The target is a SWIM-type domain-containing protein, or possibly one domain of it. The site spans a set of strands, the loops beside them and part of a helix, mixing hydrophobic side chains with polar and charged ones. The binder is a nanobody with three binding loops, CDR1 to CDR3. Every structure and every effect on binding here is computed rather than measured.

Target sequence: MVKLKVSSQVRRKGYTIFKSNGVKIALETNERIHFNVKGENEEHFVIFDKKRKKFSCDCQFFALHEKPCSHIYAAYLFLKSSKRL

Starting nanobody: DVQLVESGGGLVHPGGSLRLSCAASGRTSSIYLIGWFRQAPGKDREFVAAIDGNSGSTYYADSVQGRFTISRDNDKNSVYLQMNSLKPEDTAVYYCAAFQQGPGGSYTPQSYYWGRGTQVTVSS

Predicted structure:
């Protein structure tokens, strides 16, 4: 639940986004955290559901595969580093 | 399956007011958050205000707290953003956004809906 299974490529890309300060909280509600996640050429919206402990993203990778993308992994690292998981 | 249509943008002098409207149609019953984002030229898209579809709780960006008020009508198909004490830095395209949670499952895609935007310009 607090651990994401991702490919090594997704992990490396997500780590790069996180280390470049590409993750910012846009909005935090009682139920969810909404992130702006800025990649190399695009920006995506990631949502973390606090109750379900689940991430979603508006990118095509997530829509097509229903698996954590690099944007989700970056947001996951942001939350982990902030002791919010 | 959700369509969002913004209206109410325009040109206004500093200190003025505008009221934005967002009409939502389609499958609106599972929207858990609806609100406003904005984007100025050369800047990142930023959150402005939102209202929770279930609890009715409201949320505001610090930059607009106390000046902007989000509300919805009784049928819950329209939301409004009353913008008072407008400043030049409020100049942006304002987008209505609605977020639905899909049924069950980890990593089930969530539906994200955005309007086309309405221009707000605050200038002397």
């Amino acid at each position: 639940m607090v651990k994401l299974k991702v490919s090594s490529q997704v992990r490396r890309k997500g780590y790069t986004i996180f280390k470049s300060n590409g993750v910012k909280i846009a909005l935090e509600t009682n139920e969810r955290i909404h992130f702006n996640v800025k990649g190399e050429n695009e920006e995506h919206f990631v949502i973390f559901d606090k109750k379900r402990k689940k991430f979603s993203c508006d990118c095509q990778f997530f829509a097509l595969h229903e698996k954590p993308c690099s944007h989700i992994y970056a947001a996951y690292l942001f939350l982990k580093s902030s002791k919010r998981l | 399956d959700v369509q969002l249509v913004e209206s109410g943008g325009g040109l206004v002098h500093p200190g003025g007011s505008l009221r934005l409207s967002c009409a939502a149609s389609g499958r609106t019953s599972s929207i858990y958050l609806i609100g406003w984002f904005r984007q100025a030229p050369g800047k990142d898209r930023e959150f402005v205000a939102a209202i929770d579809g279930n609890s009715g709780s409201t949320y505001y960006a610090d930059s607009v707290q106390g000046r902007f008020t989000i509300s919805r009508d009784n049928d819950k198909n329209s939301v409004y953003l009353q913008m008072n004490s407008l400043k030049p830095e409020d100049t942006a395209v304002y987008y209505c956004a609605a977020f639905q949670q899909g049924p069950g499952g980890s990593y089930t895609p969530q539906s994200y809906y955005w309007g086309r935007g309405t221009q707000v310009t605050v200038s002397s």

Numbering is sequential along each chain, with no antibody scheme applied. Substituted residues belong to the binder, and the residues they contact belong to the target. Each step is compared with the running best, initially the starting nanobody.

## Step 1: Thr108

In CDR3, Thr108 grazes the target's Ser56 and Phe62. Weaker or stronger: the binder with threonine 108 to leucine?

Result: Neither, by prediction. Leucine packs against Ser56, but the binder's Ser106 loses its hydrogen bond to Lys54, so gain and loss may cancel. Threonine stays.

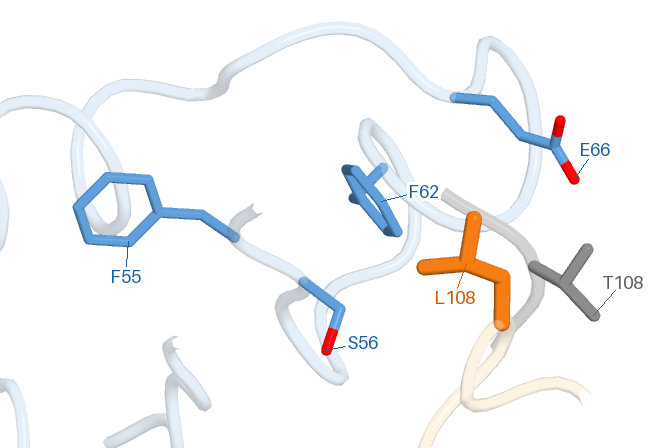
Threonine 108 to leucine near Ser56 and Phe62, with the old side chain gray, the new one orange and target residues blue. Dashes in these pictures mark polar contacts in a single prediction; the text follows the consensus of the predictions, so the two can differ.

## Step 2: Tyr107 and Pro109

Both CDR3 residues rest on the target's Phe62 and Glu66, and Tyr107 also on Pro68. Do tyrosine 107 to histidine and proline 109 to arginine make a better binder?

Result: Yes, they are predicted to, and both enter the running best. Histidine only brushes Arg52, while arginine forms a salt bridge with Glu66 and a hydrogen bond to the Ala63 backbone. These polar contacts may help, but neither substitution is tested alone.

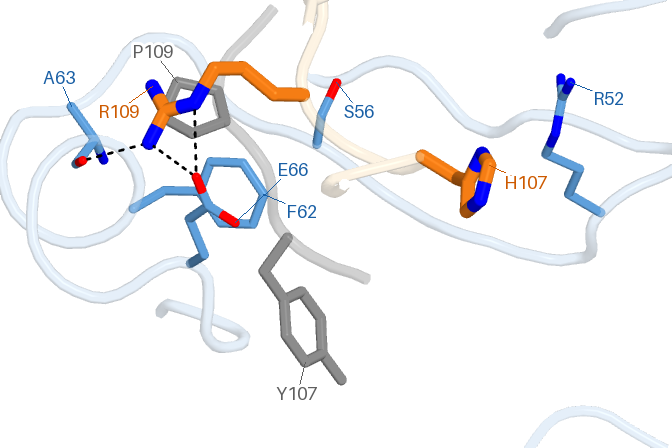
Tyrosine 107 to histidine and proline 109 to arginine, with Arg52, Phe62, Ala63 and Glu66.

## Step 3: Ser30

The binder's Ser30, in CDR1, has no lasting contact with the target. Would serine 30 to tyrosine make the binder better?

Result: Probably not; it looks unchanged. The larger ring finds no steady partner either, and serine stays.

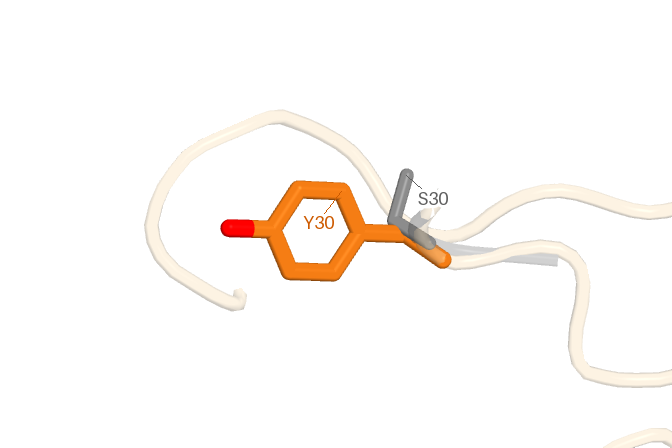
Serine 30 to tyrosine, with no target residue close enough to draw.

## Step 4: Tyr59 and Gln101

Tyr59, in CDR2, lies against the target's Leu27 and Thr29 and hydrogen-bonds to the Asn30 backbone. Gln101, in CDR3, skims Arg32 and Arg52. Weaker or stronger: the binder with tyrosine 59 to isoleucine and glutamine 101 to valine?

Result: Weaker, by prediction, so both are dropped. Isoleucine only grazes Leu27 and Thr29, and valine grazes Arg32. Losing tyrosine's packing and hydrogen bond is a plausible cost, though valine may contribute.

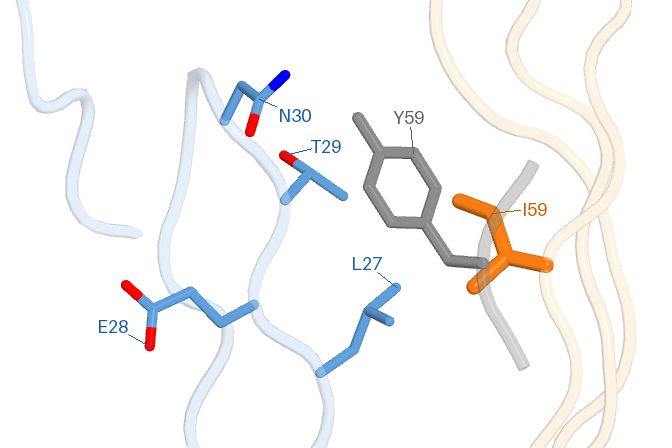
Tyrosine 59 to isoleucine, with Leu27, Thr29 and Asn30.

## Step 5: Tyr112

Tyr112, in CDR3, meets the target's Phe45, Ile47 and Asp58 and hydrogen-bonds to the Phe45 backbone. Does tyrosine 112 to isoleucine make a better binder?

Result: Yes, in the prediction, and it joins the running best. Isoleucine keeps only the packing on Phe45, so the contacts do not explain the gain. A compact hydrophobic side chain may simply fit more comfortably.

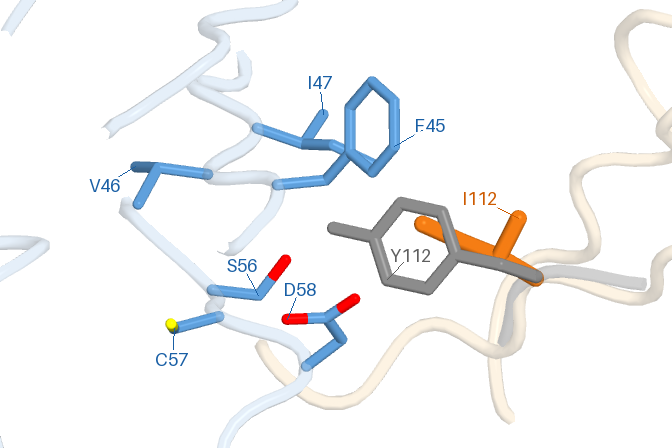
Tyrosine 112 to isoleucine, with Phe45, Ile47 and Asp58.

## Step 6: Gln110

Gln110, in CDR3, now leans on the target's Ile47. Would glutamine 110 to proline make the binder better?

Result: Probably, yes, and proline is carried forward. It nestles against Ile47, Ser56, Cys57 and Asp58, while the binder's Tyr32 gains a hydrogen bond to His34. Proline's ring restricts the backbone and may hold the loop in a shape that suits this patch.

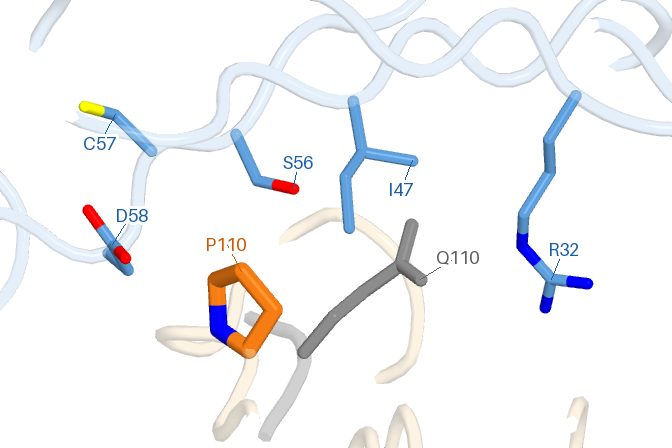
Glutamine 110 to proline, with Ile47, Ser56, Cys57 and Asp58.

## Step 7: Phe99

Phe99, in CDR3, sits against the target's His34 and Phe45. Weaker or stronger: the binder with phenylalanine 99 to methionine?

Result: Weaker, as modelled, so phenylalanine stays. Methionine reaches the same partners, but the binder's Phe37 loses Phe45 and its Ile112 loses Asp58. A flat, rigid ring may support this aromatic cluster better than a flexible chain.

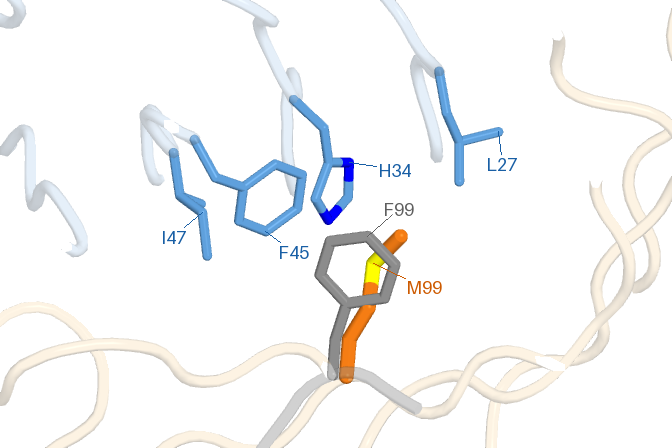
Phenylalanine 99 to methionine, with His34 and Phe45.

## Step 8: Gln101

Gln101 now hydrogen-bonds to the target's Ser56. Does glutamine 101 to leucine make a better binder?

Result: No, it is predicted to be no different. Leucine gives up the bond and only brushes Arg32. A new hydrogen bond from the binder's Ser106 to Asp49 may compensate. Glutamine stays.

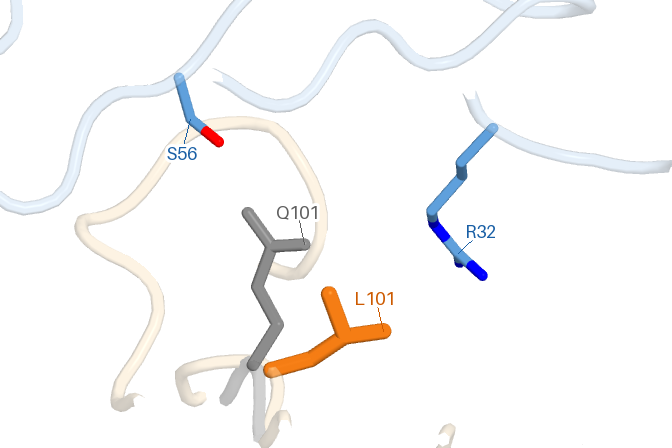
Glutamine 101 to leucine, with Arg32 and Ser56.

## Step 9: Phe99 and Gln101

Phe99 contacts the target's His34 and Phe45, and Gln101 bonds to Ser56. Would phenylalanine 99 to methionine with glutamine 101 to leucine make the binder better?

Result: Probably not; it looks far worse, and neither is kept. Methionine retains both partners, but the Ser56 bond goes and the binder's Trp114 leaves Phe45. The pair costs more than the single substitutions suggest, so Gln101 may matter more once the ring is gone.

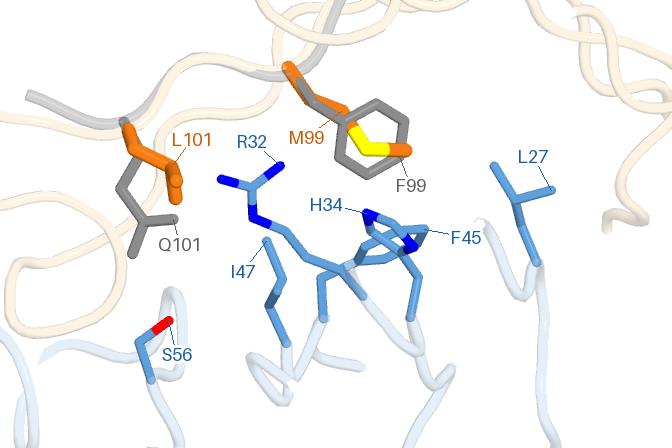
Phenylalanine 99 to methionine and glutamine 101 to leucine, with Arg32, His34, Phe45 and Ser56.

## Step 10: Ser111

Ser111, in CDR3, holds no steady contact with the target. Weaker or stronger: the binder with serine 111 to histidine?

Result: Neither, by prediction. Histidine also lacks a partner. The binder's Phe37 loses Phe45 and its Asp44 loses a salt bridge with Lys38, a reminder that lost contacts do not always carry a visible cost. Serine stays.

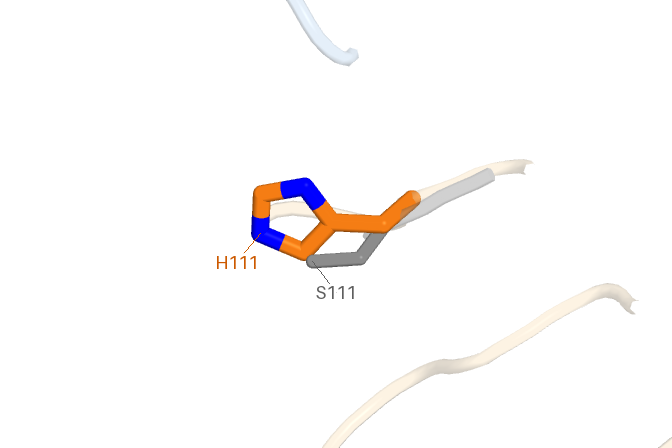
Serine 111 to histidine, with no target residue in drawing range.

## Step 11: Tyr59

Tyr59 now rests on the target's Thr29 and Asn30, hydrogen-bonding to both the backbone and side chain of Asn30. Does tyrosine 59 to phenylalanine make a better binder?

Result: No, a far worse one is predicted, and tyrosine stays. Phenylalanine keeps Thr29 but loses Asn30 entirely. Only the hydroxyl has been removed, which points to its hydrogen bonds as an anchor.

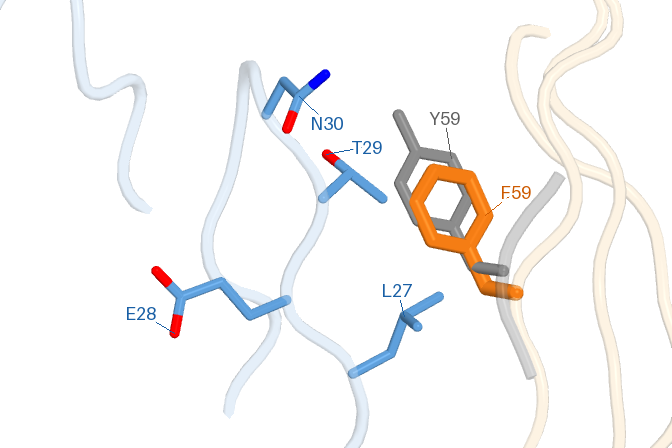
Tyrosine 59 to phenylalanine, with Thr29 and Asn30.

## Step 12: Ser57 and Tyr59

In CDR2, Ser57 grazes the target's Asn30, while Tyr59 bonds to it and lies on Thr29. Would serine 57 to valine with tyrosine 59 to arginine make the binder better?

Result: Probably not; it looks far worse, and both are dropped. Valine has no steady contact, arginine bonds to the Glu28 backbone, and the binder shifts on the target. Losing Asn30 is a likely cause, though the pair cannot be separated.

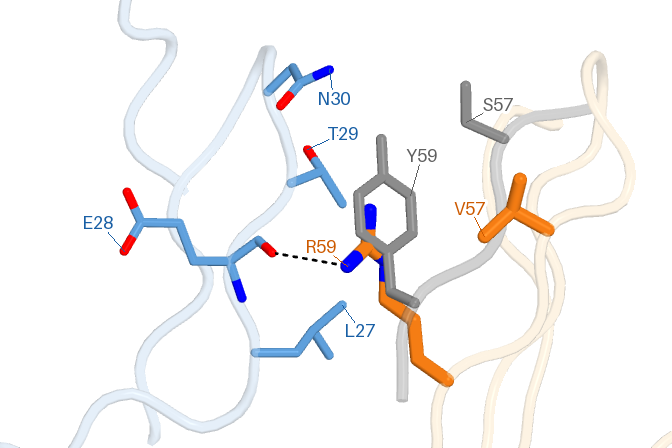
Serine 57 to valine and tyrosine 59 to arginine, with Glu28, Thr29 and Asn30.

## Step 13: Pro103

Pro103, in CDR3, has no regular partner on the target. Weaker or stronger: the binder with proline 103 to arginine?

Result: Neither, as computed. Arginine finds no lasting contact, so its charge probably has little to act on. Proline stays.

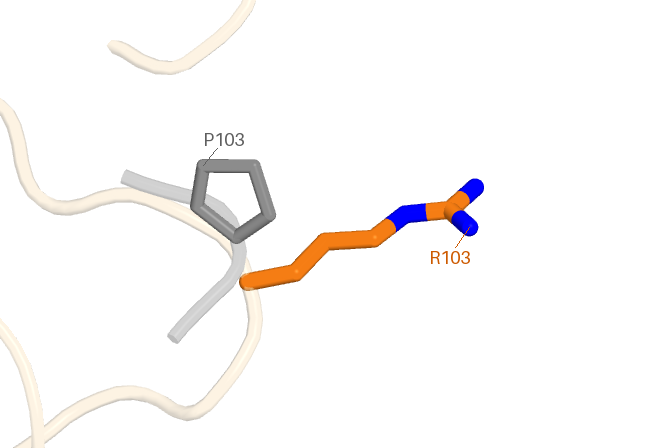
Proline 103 to arginine, with no target residue near enough to show.

## Step 14: Arg109 and Pro110

Arg109 now contacts the target's Asp58 and Ala63 and bonds to the Asp58 backbone. Pro110 covers Ile47 and Ser56 through Asp58. Do arginine 109 to aspartate and proline 110 to valine make a better binder?

Result: No, the prediction is far worse, and neither is kept. Aspartate forms a salt bridge with Arg52 but sits near the like-charged Asp49. Valine keeps Ile47 and bonds through its backbone to Ser56. The binder shifts, and its Tyr59 loses both bonds to Asn30. Charge reversal, a looser loop or both could be responsible.

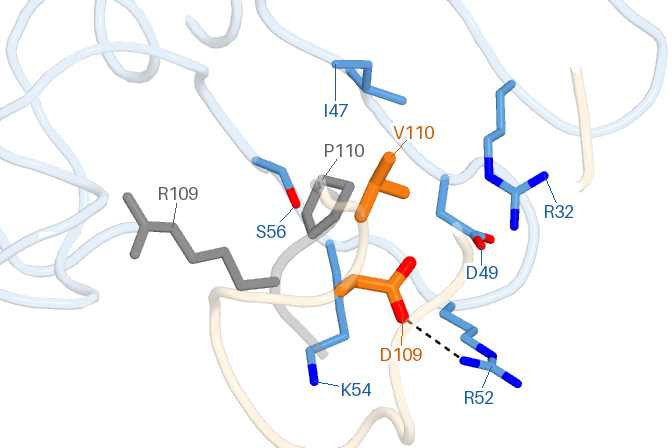
Arginine 109 to aspartate and proline 110 to valine, with Ile47, Asp49, Arg52 and Ser56.

## Step 15: Phe99 and Ser106

Phe99 meets the target's His34 and Phe45, while Ser106, also in CDR3, skims residues including Asp49, Arg52 and Lys54. Would phenylalanine 99 to methionine with serine 106 to tyrosine make the binder better?

Result: Probably not; it looks worse, and both are dropped. Tyrosine packs against those three charged residues, but the binder's Phe37 and Trp114 lose Phe45. Methionine alone gives a similar outcome, so tyrosine offers no evident rescue.

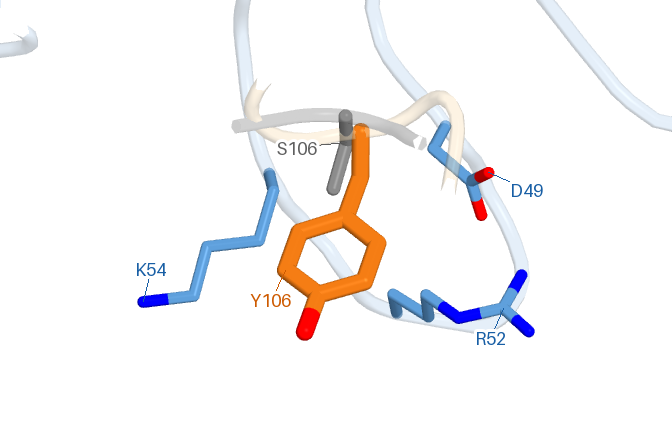
Serine 106 to tyrosine, with Asp49, Arg52 and Lys54.

## Step 16: Tyr32 and Ser57

The binder's Tyr32, in CDR1, lies against the target's Arg32 and His34 and hydrogen-bonds to His34. Ser57 grazes Asn30. Weaker or stronger: the binder with tyrosine 32 to glutamine and serine 57 to asparagine?

Result: Far weaker, by prediction, so neither is kept. Glutamine only brushes Arg32, asparagine brushes Asn30, and the binder's Tyr59 loses its hold on Asn30. Losing both tyrosines' contacts may explain the drop, but either substitution could be at fault.

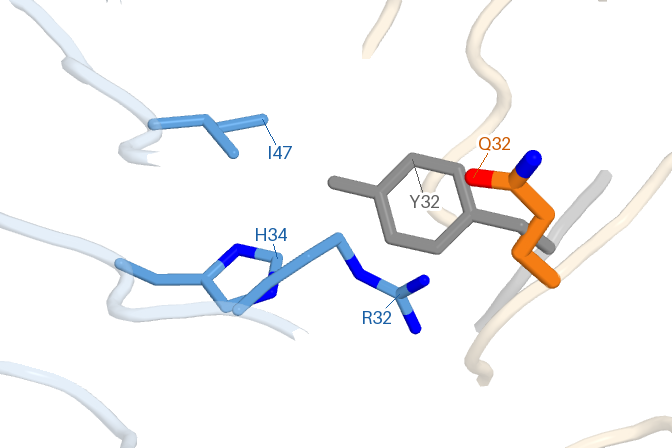
Tyrosine 32 to glutamine, with the target's Arg32 and His34.

## Step 17: Gly104

Gly104, in CDR3, makes no persistent contact with the target. Does glycine 104 to serine make a better binder?

Result: No, it is expected to be no different. The added hydroxyl finds no steady target partner, and glycine stays.

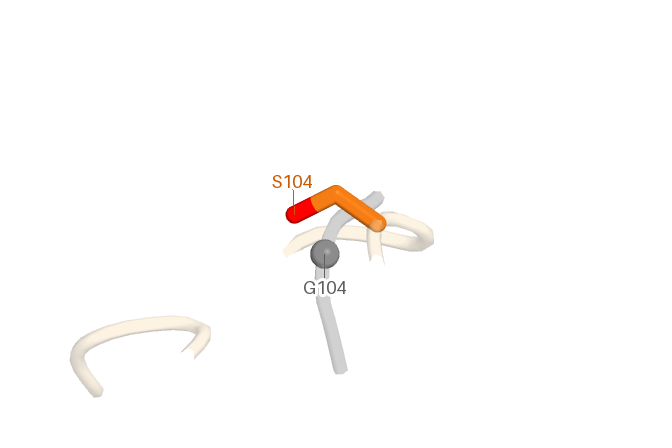
Glycine 104 to serine, with no target residue close enough to draw.

## Step 18: Tyr59

Tyr59 lies on the target's Thr29 and hydrogen-bonds to Asn30. Would tyrosine 59 to asparagine make the binder better?

Result: Probably not; it looks worse, so tyrosine stays. Asparagine keeps Thr29 but, though polar, seems too short to bond to Asn30. The contacts do not explain why it costs less than phenylalanine.

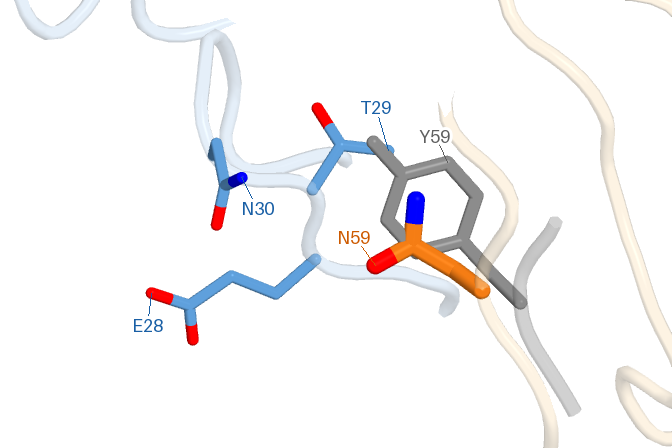
Tyrosine 59 to asparagine, with Glu28, Thr29 and Asn30.

## What the predictions favor

The overall best is the design from step 6, carrying His107, Arg109, Pro110 and Ile112. Its interface is modelled with confidence, and it is predicted to bind far better than the starting nanobody.

Final nanobody: DVQLVESGGGLVHPGGSLRLSCAASGRTSSIYLIGWFRQAPGKDREFVAAIDGNSGSTYYADSVQGRFTISRDNDKNSVYLQMNSLKPEDTAVYYCAAFQQGPGGSHTRPSIYWGRGTQVTVSS

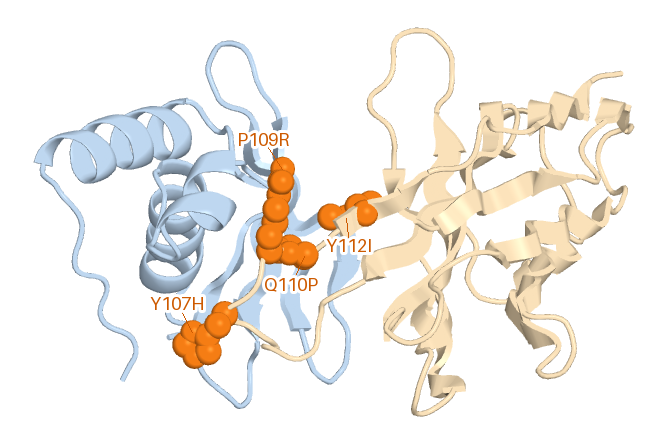
The final complex, with the target pale blue, the binder pale orange and side chains that differ from the start as orange spheres.

Around the target's Phe45 and Ile47, the predictions favor close hydrophobic packing: an aromatic ring at binder position 99, proline at 110 and compact isoleucine at 112, with the framework's Phe37 and Trp114 alongside. At the target's Asn30, they favor tyrosine at 59, which combines reach with a hydrogen-bonding tip.

The binder's Tyr32, against His34, and the pair His107 and Arg109 also look worth keeping, though the evidence comes from combined substitutions. In the final model His107 contacts Lys54, and Arg109 contacts Asp58 and Ala63, with its earlier salt bridge to Glu66 gone.

The substitutions tried at binder positions 30, 103, 104, 108 and 111 make little predicted difference. What the predictions discourage is replacing Tyr59, putting methionine at 99, especially with leucine at 101, and trading Arg109 and Pro110 for aspartate and valine.